The target was a ribonuclease from unclassified Elusimicrobiota, possibly a single domain of it: MPLSRFDLSLLETKRPAYLVGVDEAGRGPLAGPVTACAAWIPTASHSLISPLVNDSKKLSAPRRERALRLMLASGVRFGFGFAHPGEIDRENILEATFNAMGAAVRRLLRYTGASPASALLLVDGSHRIKRLDSCLQQPVVDGDAKSLSIAAASIYAKVVRDRWMQVLDARHPGYGLAGHKGYGTAAHLEALGRLGPSPQHRLSFAPVRQAARGGAPA

The starting design was an 88-residue minibinder: MSKKEELGEFLEDAFENLSHSVSDNEDQKELLKVLMAIHVKLMAKHYGISKKLAKKILKEIEEEKGDFSVKEIVKELKKKVKKALKKS

Here is the predicted structure of the unmutated complex.
Amino acid sequence: MPLSRFDLSLLETKRPAYLVGVDEAGRGPLAGPVTACAAWIPTASHSLISPLVNDSKKLSAPRRERALRLMLASGVRFGFGFAHPGEIDRENILEATFNAMGAAVRRLLRYTGASPASALLLVDGSHRIKRLDSCLQQPVVDGDAKSLSIAAASIYAKVVRDRWMQVLDARHPGYGLAGHKGYGTAAHLEALGRLGPSPQHRLSFAPVRQAARGGAPA
Amino acid sequence: MSKKEELGEFLEDAFENLSHSVSDNEDQKELLKVLMAIHVKLMAKHYGISKKLAKKILKEIEEEKGDFSVKEIVKELKKKVKKALKKS
């Protein structure tokens, strides 16, 4: 089923001036930031973009970059936000994700000149973004598989995060961050035990906390 | 408008918007450079800018020091990109 059908139906029935997809990448990893993205697709661009973002979760990295290139060329606008490990540790992962999503939305609205009241947010998942009640919000479970706007946000968030993890790998060699993107693979856990946490590891996450205490079992 | 002029206008708008998305700490300045580099890579390809020129622009972004504020980094990179686009 085309992802554009979900969005176009909402544009027809709810008639927001801006339909905005919101998603994040990187909630689960032991290292690196959560990235969040808000995306607005001009209605005229839906048919051009829809075939390329049919299932954003299954796109290879080269296909995600190709899709992003076409989206940028087609007038899609993005806002983004980040929550680095320090914030994740101070707040918690859920709250840090909401902060990043809120920042992404506010930056997109600034970029497009849209007022918050003119936007309907399609938020991946089951929750609304806290402290953003000025926008109408609709949580969409598995939204990147249902909504073209959420899928666009998902692609941008992933491309940025993957590139950033390559930078972090160069800064903190030996953990394999470019490959596993900070996820708790066996290789990552082994490196954590041997090297201890880097400054980019999320100390509030149990495997990282265990490694910081000298490798005690979780 | 020429392809170089189109790329230049796109990047100027994108870099300005990206600068409002990051703070002045060192990790976020590097993230800004990553975001800028992604936009250059993808849109130079879209506009058919030579691979040689695109690599030159990407090198300038990569080598930019994080000594300056976010605004200063954006301003300096806008100038370097514009200069590089004029030379070819």
């Amino acid at each position: 089923m085309p992802l554009s059908r979900f969005d176009l139906s909402l544009l027809e029935t709810k008639r927001p001036a801006y339909l905005v997809g919101v998603d994040e990448a990187g909630r689960g990893p032991l290292a690196g930031p959560v990235t969040a993205c808000a995306a607005w697709i001009p209605t005229a661009s839906h048919s051009l973009i829809s075939p390329l973002v049919n299932d954003s979760k299954k796109l290879s990295a080269p296909r995600r970059e190709r899709a992003l290139r076409l989206m940028l060329a087609s007038g899609v606008r993005f806002g983004f936000g980040f929550a680095h490990p320090g914030e994740i540790d101070r707040e918690n992962i859920l709250e840090a994700t909401f902060n990043a999503m809120g920042a992404a939305v506010r930056r997109l609205l600034r970029y497009t000149g849209a007022s918050p009241a003119s936007a309907l947010l399609l938020v991946d998942g089951s929750h609304r973004i806290k402290r953003l009640d000025s926008c109408l919000q609709q949580p969409v479970v598995d939204g990147d598989a249902k909504s073209l706007s959420i899928a666009a946000a998902s692609i941008y968030a992933k491309v940025v995060r993957d590139r950033w993890m390559q930078v972090l790998d160069a800064r903190h060699p030996g953990y394999g961050l470019a490959g596993h993107k900070g996820y708790g693979t066996a290789a990552h856990l082994e490196a954590l035990g041997r090297l201890g946490p880097s400054p980019q590891h999320r100390l509030s996450f149990a495997p990282v906390r265990q490694a910081a205490r000298g490798g005690a079992p979780a | 408008m020429s392809k170089k002029e189109e790329l230049g206008e796109f990047l100027e708008d994108a870099f300005e918007n990206l600068s409002h998305s990051v703070s002045d700490n060192e990790d976020q300045k590097e993230l800004l450079k990553v975001l800028m580099a992604i936009h250059v890579k993808l849109m130079a390809k879209h506009y058919g800018i030579s691979k040689k020129l695109a690599k030159k622009i990407l090198k300038e972004i990569e080598e930019e020091k994080g000594d300056f504020s976010v605004k200063e980094i954006v301003k300096e990179l806008k100038k370097k990109v514009k200069k590089a686009l004029k030379k070819s």

Binder helix 2 lay across a hydrophobic target surface that included L68, L72, F80, F82, V159, V160 and W164, bordered by the charged E65, R69, R163 and R171. Helix 1 reached the target's L72, R107 and Y111. All structures and binding effects described here came from computation rather than experiment. Each mutant was compared with its parent, the best design up to that point, and replaced it only by scoring above it.

## Mutant 1

F10Q+L42E scored far below the parent. Binder F10 had rested on target L72, which glutamine only grazed. E42 formed a salt bridge with target R69 but gave up leucine's packing against E65 and L68. The ion pair apparently could not repay the nonpolar contact lost at the two positions.

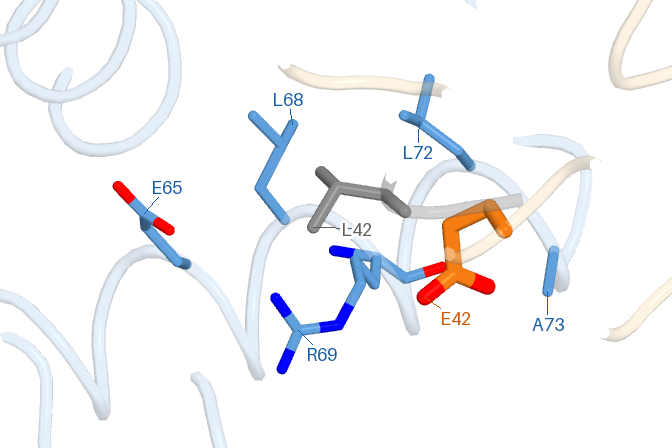
L42E is shown with the old side chain in gray, the new one in orange, and target E65, L68, R69, L72 and A73 in blue. The close-ups each come from a single predicted structure, whose polar contacts are dashed; only those that persist from model to model count as bonds in the text.

## Mutant 2

E30W+I38L was predicted to be very harmful. In the parent, E30 touched target W164 and paired with R171, while I38 sat against target V159, V160 and R163. The mutant could not be placed reliably, so its contacts offered no explanation.

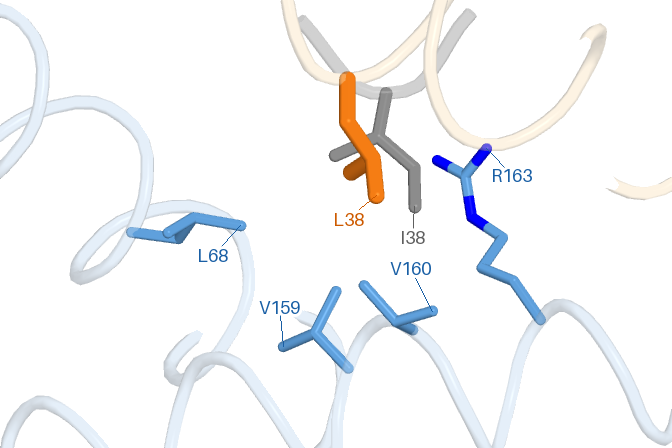
I38L is shown with target L68, V159, V160 and R163.

## Mutant 3

L31I+L42T was predicted to be harmless, but brought no gain and was not kept. I31 preserved the contacts with target F82 and W164. T42 held on to target R69 and exchanged E65 and L68 for L72, while binder E30 and K41 lost their salt bridges. Threonine's methyl group may have supplied enough packing at position 42.

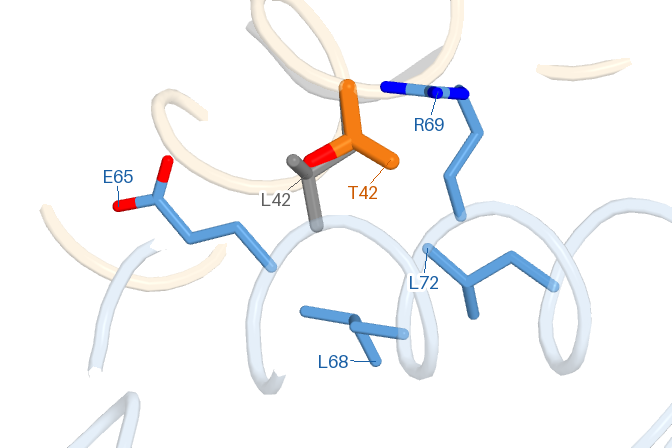
L42T is shown with target E65, L68, R69 and L72.

## Mutant 4

The predicted effect of L35I+H39S was strongly negative, and no dependable binding mode emerged. L35 had contacted target F80 and V160, and H39 had lain against target L72 and Y156. Serine may have been too small to replace the histidine ring, although the two mutations were not separated.

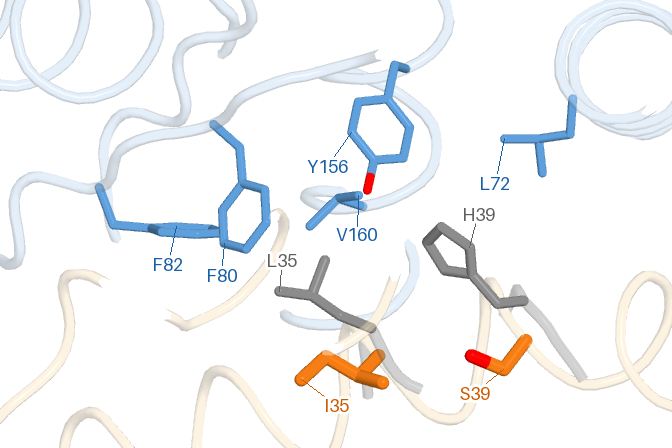
L35I+H39S is overlaid on the parent's pose, beside target L72, F80, F82, Y156 and V160.

## Mutant 5

L18M+L35T scored above the parent and took its place. M18 lost leucine's faint contact with target F80 and Y156, and T35 only brushed target F80, Y156 and V160. Elsewhere, binder D27 gained contact with target H84, and binder Q28 with target F82. A smaller residue at 35 may have let the start of helix 2 settle closer, but neither mutation could be credited alone.

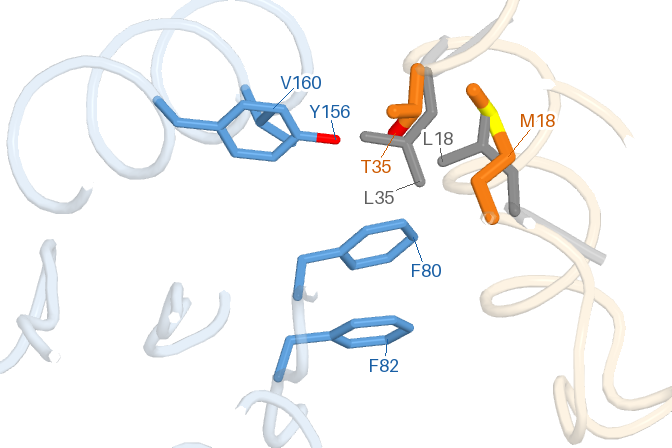
L18M+L35T is shown with target F80, F82, Y156 and V160.

## Mutant 6

T35L+L42I was predicted to be harmful. Leucine at 35 restored packing against target F80 and V160. I42 kept target L68 and R69 but no longer reached E65, which also lost its salt bridge to binder K41. Either the reversion or the weakened contact around E65 could have been responsible.

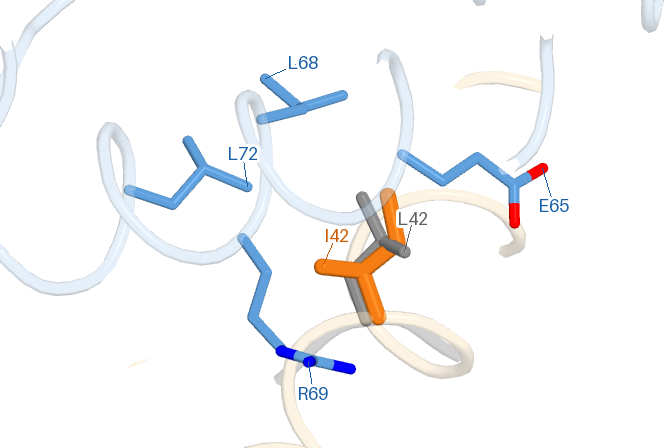
L42I is shown with target E65, L68, R69 and L72.

## Mutant 7

N17K+K41R scored below the parent. K17 still touched target Y111 but brought a positive charge near target R77, and binder D13 and H20 lost hydrogen bonds to target Y111 and R107, respectively. R41 reproduced lysine's contacts, making repulsion along helix 1 a plausible, though unisolated, cause.

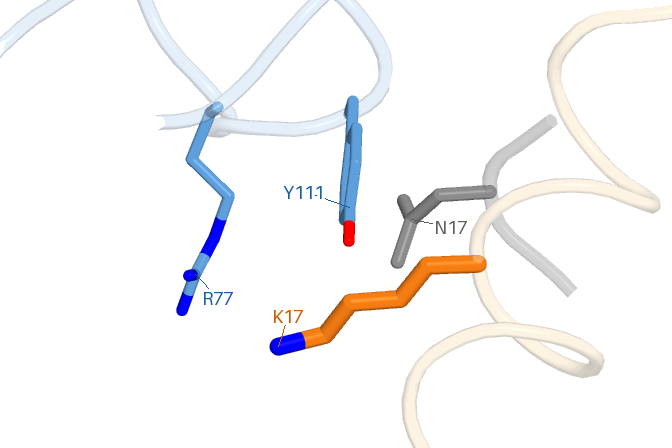
N17K is shown with target R77 and Y111.

## Mutant 8

For H20N+D27N, the predicted effect was negative. N20 stayed against target R110 without histidine's hydrogen bonds to R107 and R110. N27 retained target H84 but lost the W164 contact and the R171 salt bridge. The neutral amides thus seemed poorer partners for these target arginines.

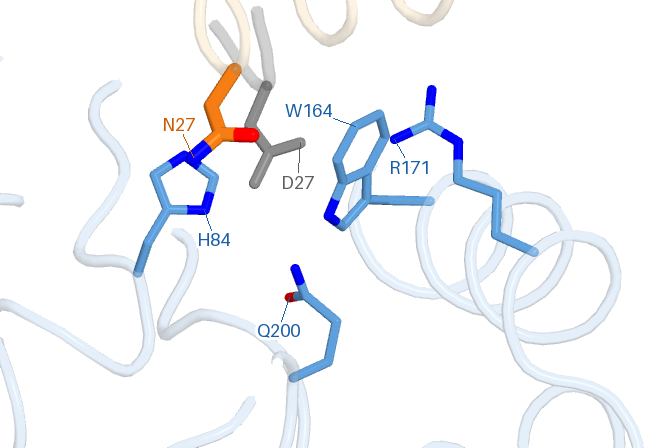
D27N is shown with target H84, W164, R171 and Q200.

## Mutant 9

L42Q+V74A scored far below the parent. Q42 hydrogen-bonded to target R69 but, like glutamate earlier, lost L68, suggesting that a long polar side chain suited this spot poorly. Binder position 74, in helix 4, had no stable target contact before or after, though alanine might have loosened the binder's own fold.

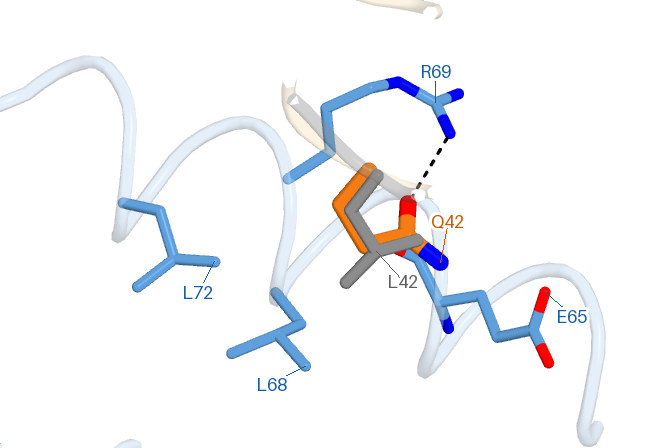
L42Q is shown with target E65, L68, R69 and L72.

## Mutant 10

N17I+I38V was predicted to be very harmful, and the binder's placement became uncertain. N17 had lain against target Y111, and I38 against target V159, V160 and R163. Valine, one carbon smaller, may have underfilled that patch, but no reliable contacts were available to support this.

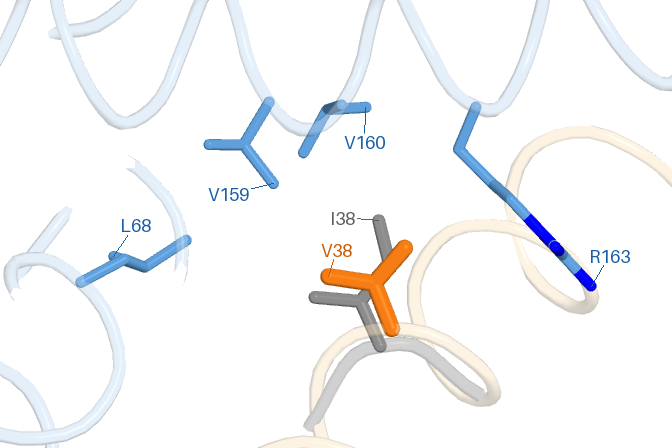
I38V is shown with target L68, V159, V160 and R163.

## Mutant 11

H20E+M43L had a strongly negative predicted effect. E20 formed a salt bridge with target R110 in place of histidine's packing, while L43 kept target L72 but lost A73. The hydrogen bond from binder S21 to target R107 also disappeared, as did the bridge from binder K41 to target E65. These scattered losses presumably outweighed the new ion pair.

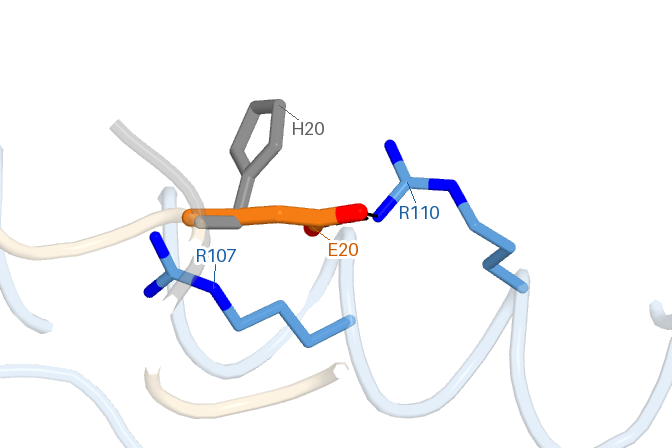
H20E is shown with target R107 and R110, with the parent overlaid on the new pose.

## Mutant 12

V34I+H39R scored far below the parent and yielded no trustworthy complex. V34 had fitted against target R163 and W164, and H39 against target L72 and Y156. Larger side chains may have crowded this face of helix 2, and arginine would also have brought charge onto a mostly nonpolar surface.

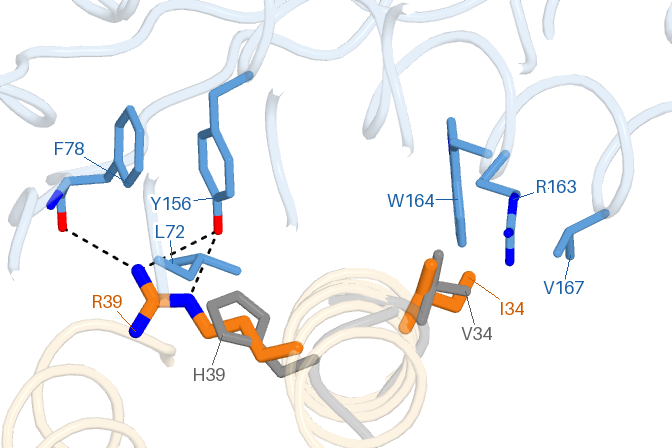
V34I+H39R is shown with target L72, F78, Y156, R163, W164 and V167.

## Mutant 13

D13W+S21E was predicted to be highly harmful. W13 lay against target R77 and Y111 but lacked aspartate's hydrogen bond to Y111. E21 replaced serine's backbone hydrogen bond to target R107 with salt bridges to R107 and R110. Binder H20 lost its own bond to R107 and binder K41 its salt bridge, so the added contacts apparently came at the expense of existing ones.

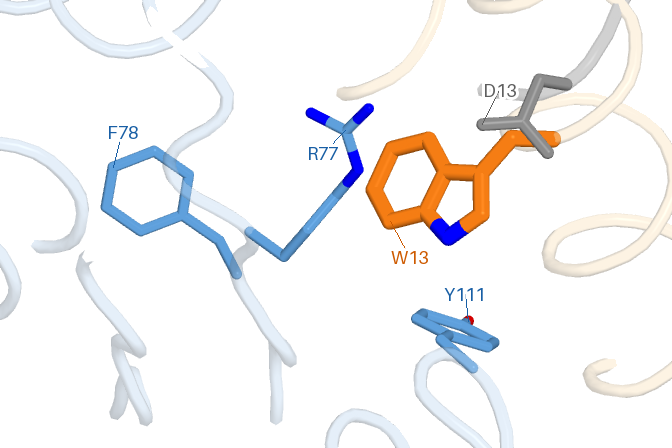
D13W is shown with target R77, F78 and Y111.

## Mutant 14

The predicted effect of H39Y+K41S was strongly negative, and the binding mode was left unresolved. Serine could not reproduce the salt bridge from binder K41 to target E65, and tyrosine may have been too large for histidine's place by target L72 and Y156. Smaller, charged and bulkier replacements for H39 had all fared badly, hinting at a close fit, though each came with a second mutation.

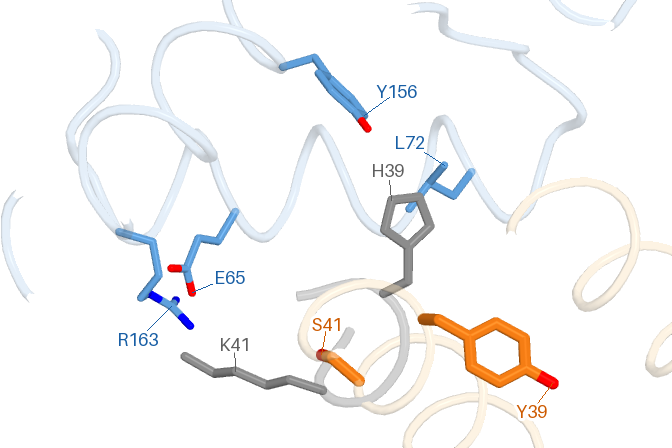
H39Y+K41S is overlaid on the parent's pose, beside target E65, L72, Y156 and R163.

## Mutant 15

E30V+I38F scored far below the parent. V30 kept target W164 and added V167, while F38 left target V160 and extended to E65, L68 and R69. The binder shifted, and its F10, D13 and H20 each lost an interaction. The bulky ring may have displaced helix 2 and pulled helix 1 along with it.

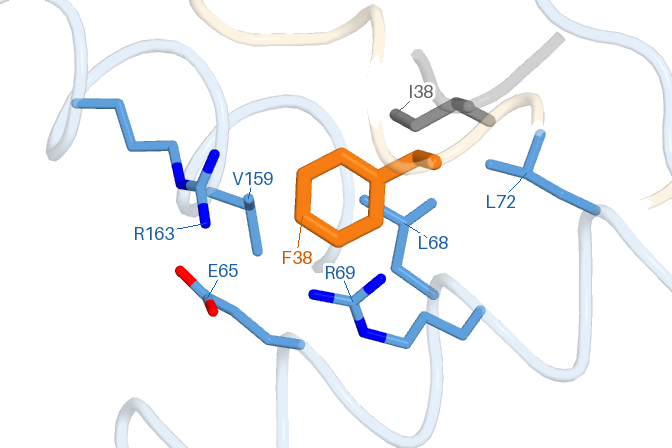
I38F is shown with target E65, L68, R69, L72, V159 and R163, with the parent overlaid on the new pose.

## Mutant 16

S21Q+Q28E was predicted to be helpful, and both mutations were kept. Q21 retained serine's backbone hydrogen bond to target R107, packed against F80 and R107, and hydrogen-bonded to the target backbone at F78 and F80. E28 traded contact with target F82 for a hydrogen bond to H84. Binder V22 and T35 gained packing, while binder H20 and D27 each lost a contact. Glutamine probably suited the target strand because it reaches farther than serine and, unlike glutamate, can donate hydrogen bonds, although its share of the gain was not isolated.

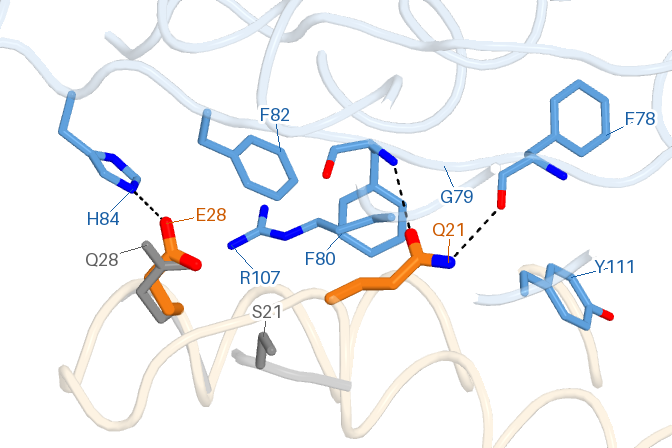
S21Q+Q28E is shown with target F78, F80, F82, H84 and R107, with the parent overlaid on the new pose.

## The resulting design

The best design carried L18M+S21Q+Q28E+L35T: MSKKEELGEFLEDAFENMSHQVSDNEDEKELLKVTMAIHVKLMAKHYGISKKLAKKILKEIEEEKGDFSVKEIVKELKKKVKKALKKS

It scored far above the starting design, and its interface was predicted with confidence.

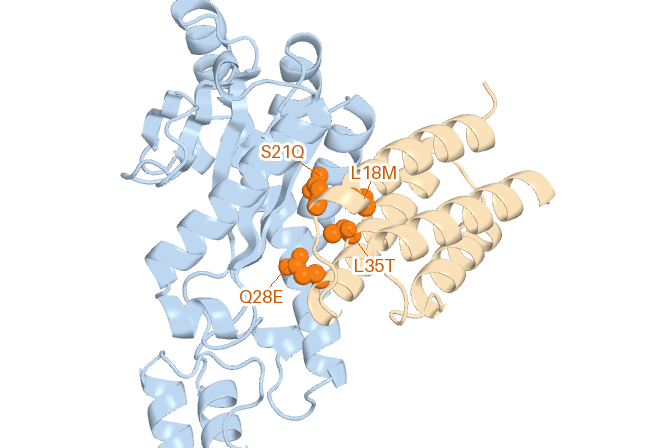
The whole complex is shown with the target in pale blue, the binder in pale orange, and the side chains changed by L18M+S21Q+Q28E+L35T as orange spheres.

Because mutations came in pairs, preferences at single positions remained inferences. The predictions favored a closely fitted, largely nonpolar face on helix 2: L31 or isoleucine against target F82 and W164, V34 against target W164, a small T35 by target F80 and V160, and I38 on target V159 and V160. Binder H39, L42 and M43 covered the target surface around L68, L72 and Y156, with threonine tolerated at 42.

Around this face, the predictions favored F10 on target L72 and a set of specific polar partners: Q21 for the target backbone at F78 and F80, D13 for target Y111, H20 for target R110, D27 for target R171, E28 for target H84 and K41 for target E65. They disfavored reshaping binder I38 or H39, placing a long polar residue at 42 or a positive charge at 17, and gaining salt bridges to the target's arginines at the cost of existing packing and hydrogen bonds.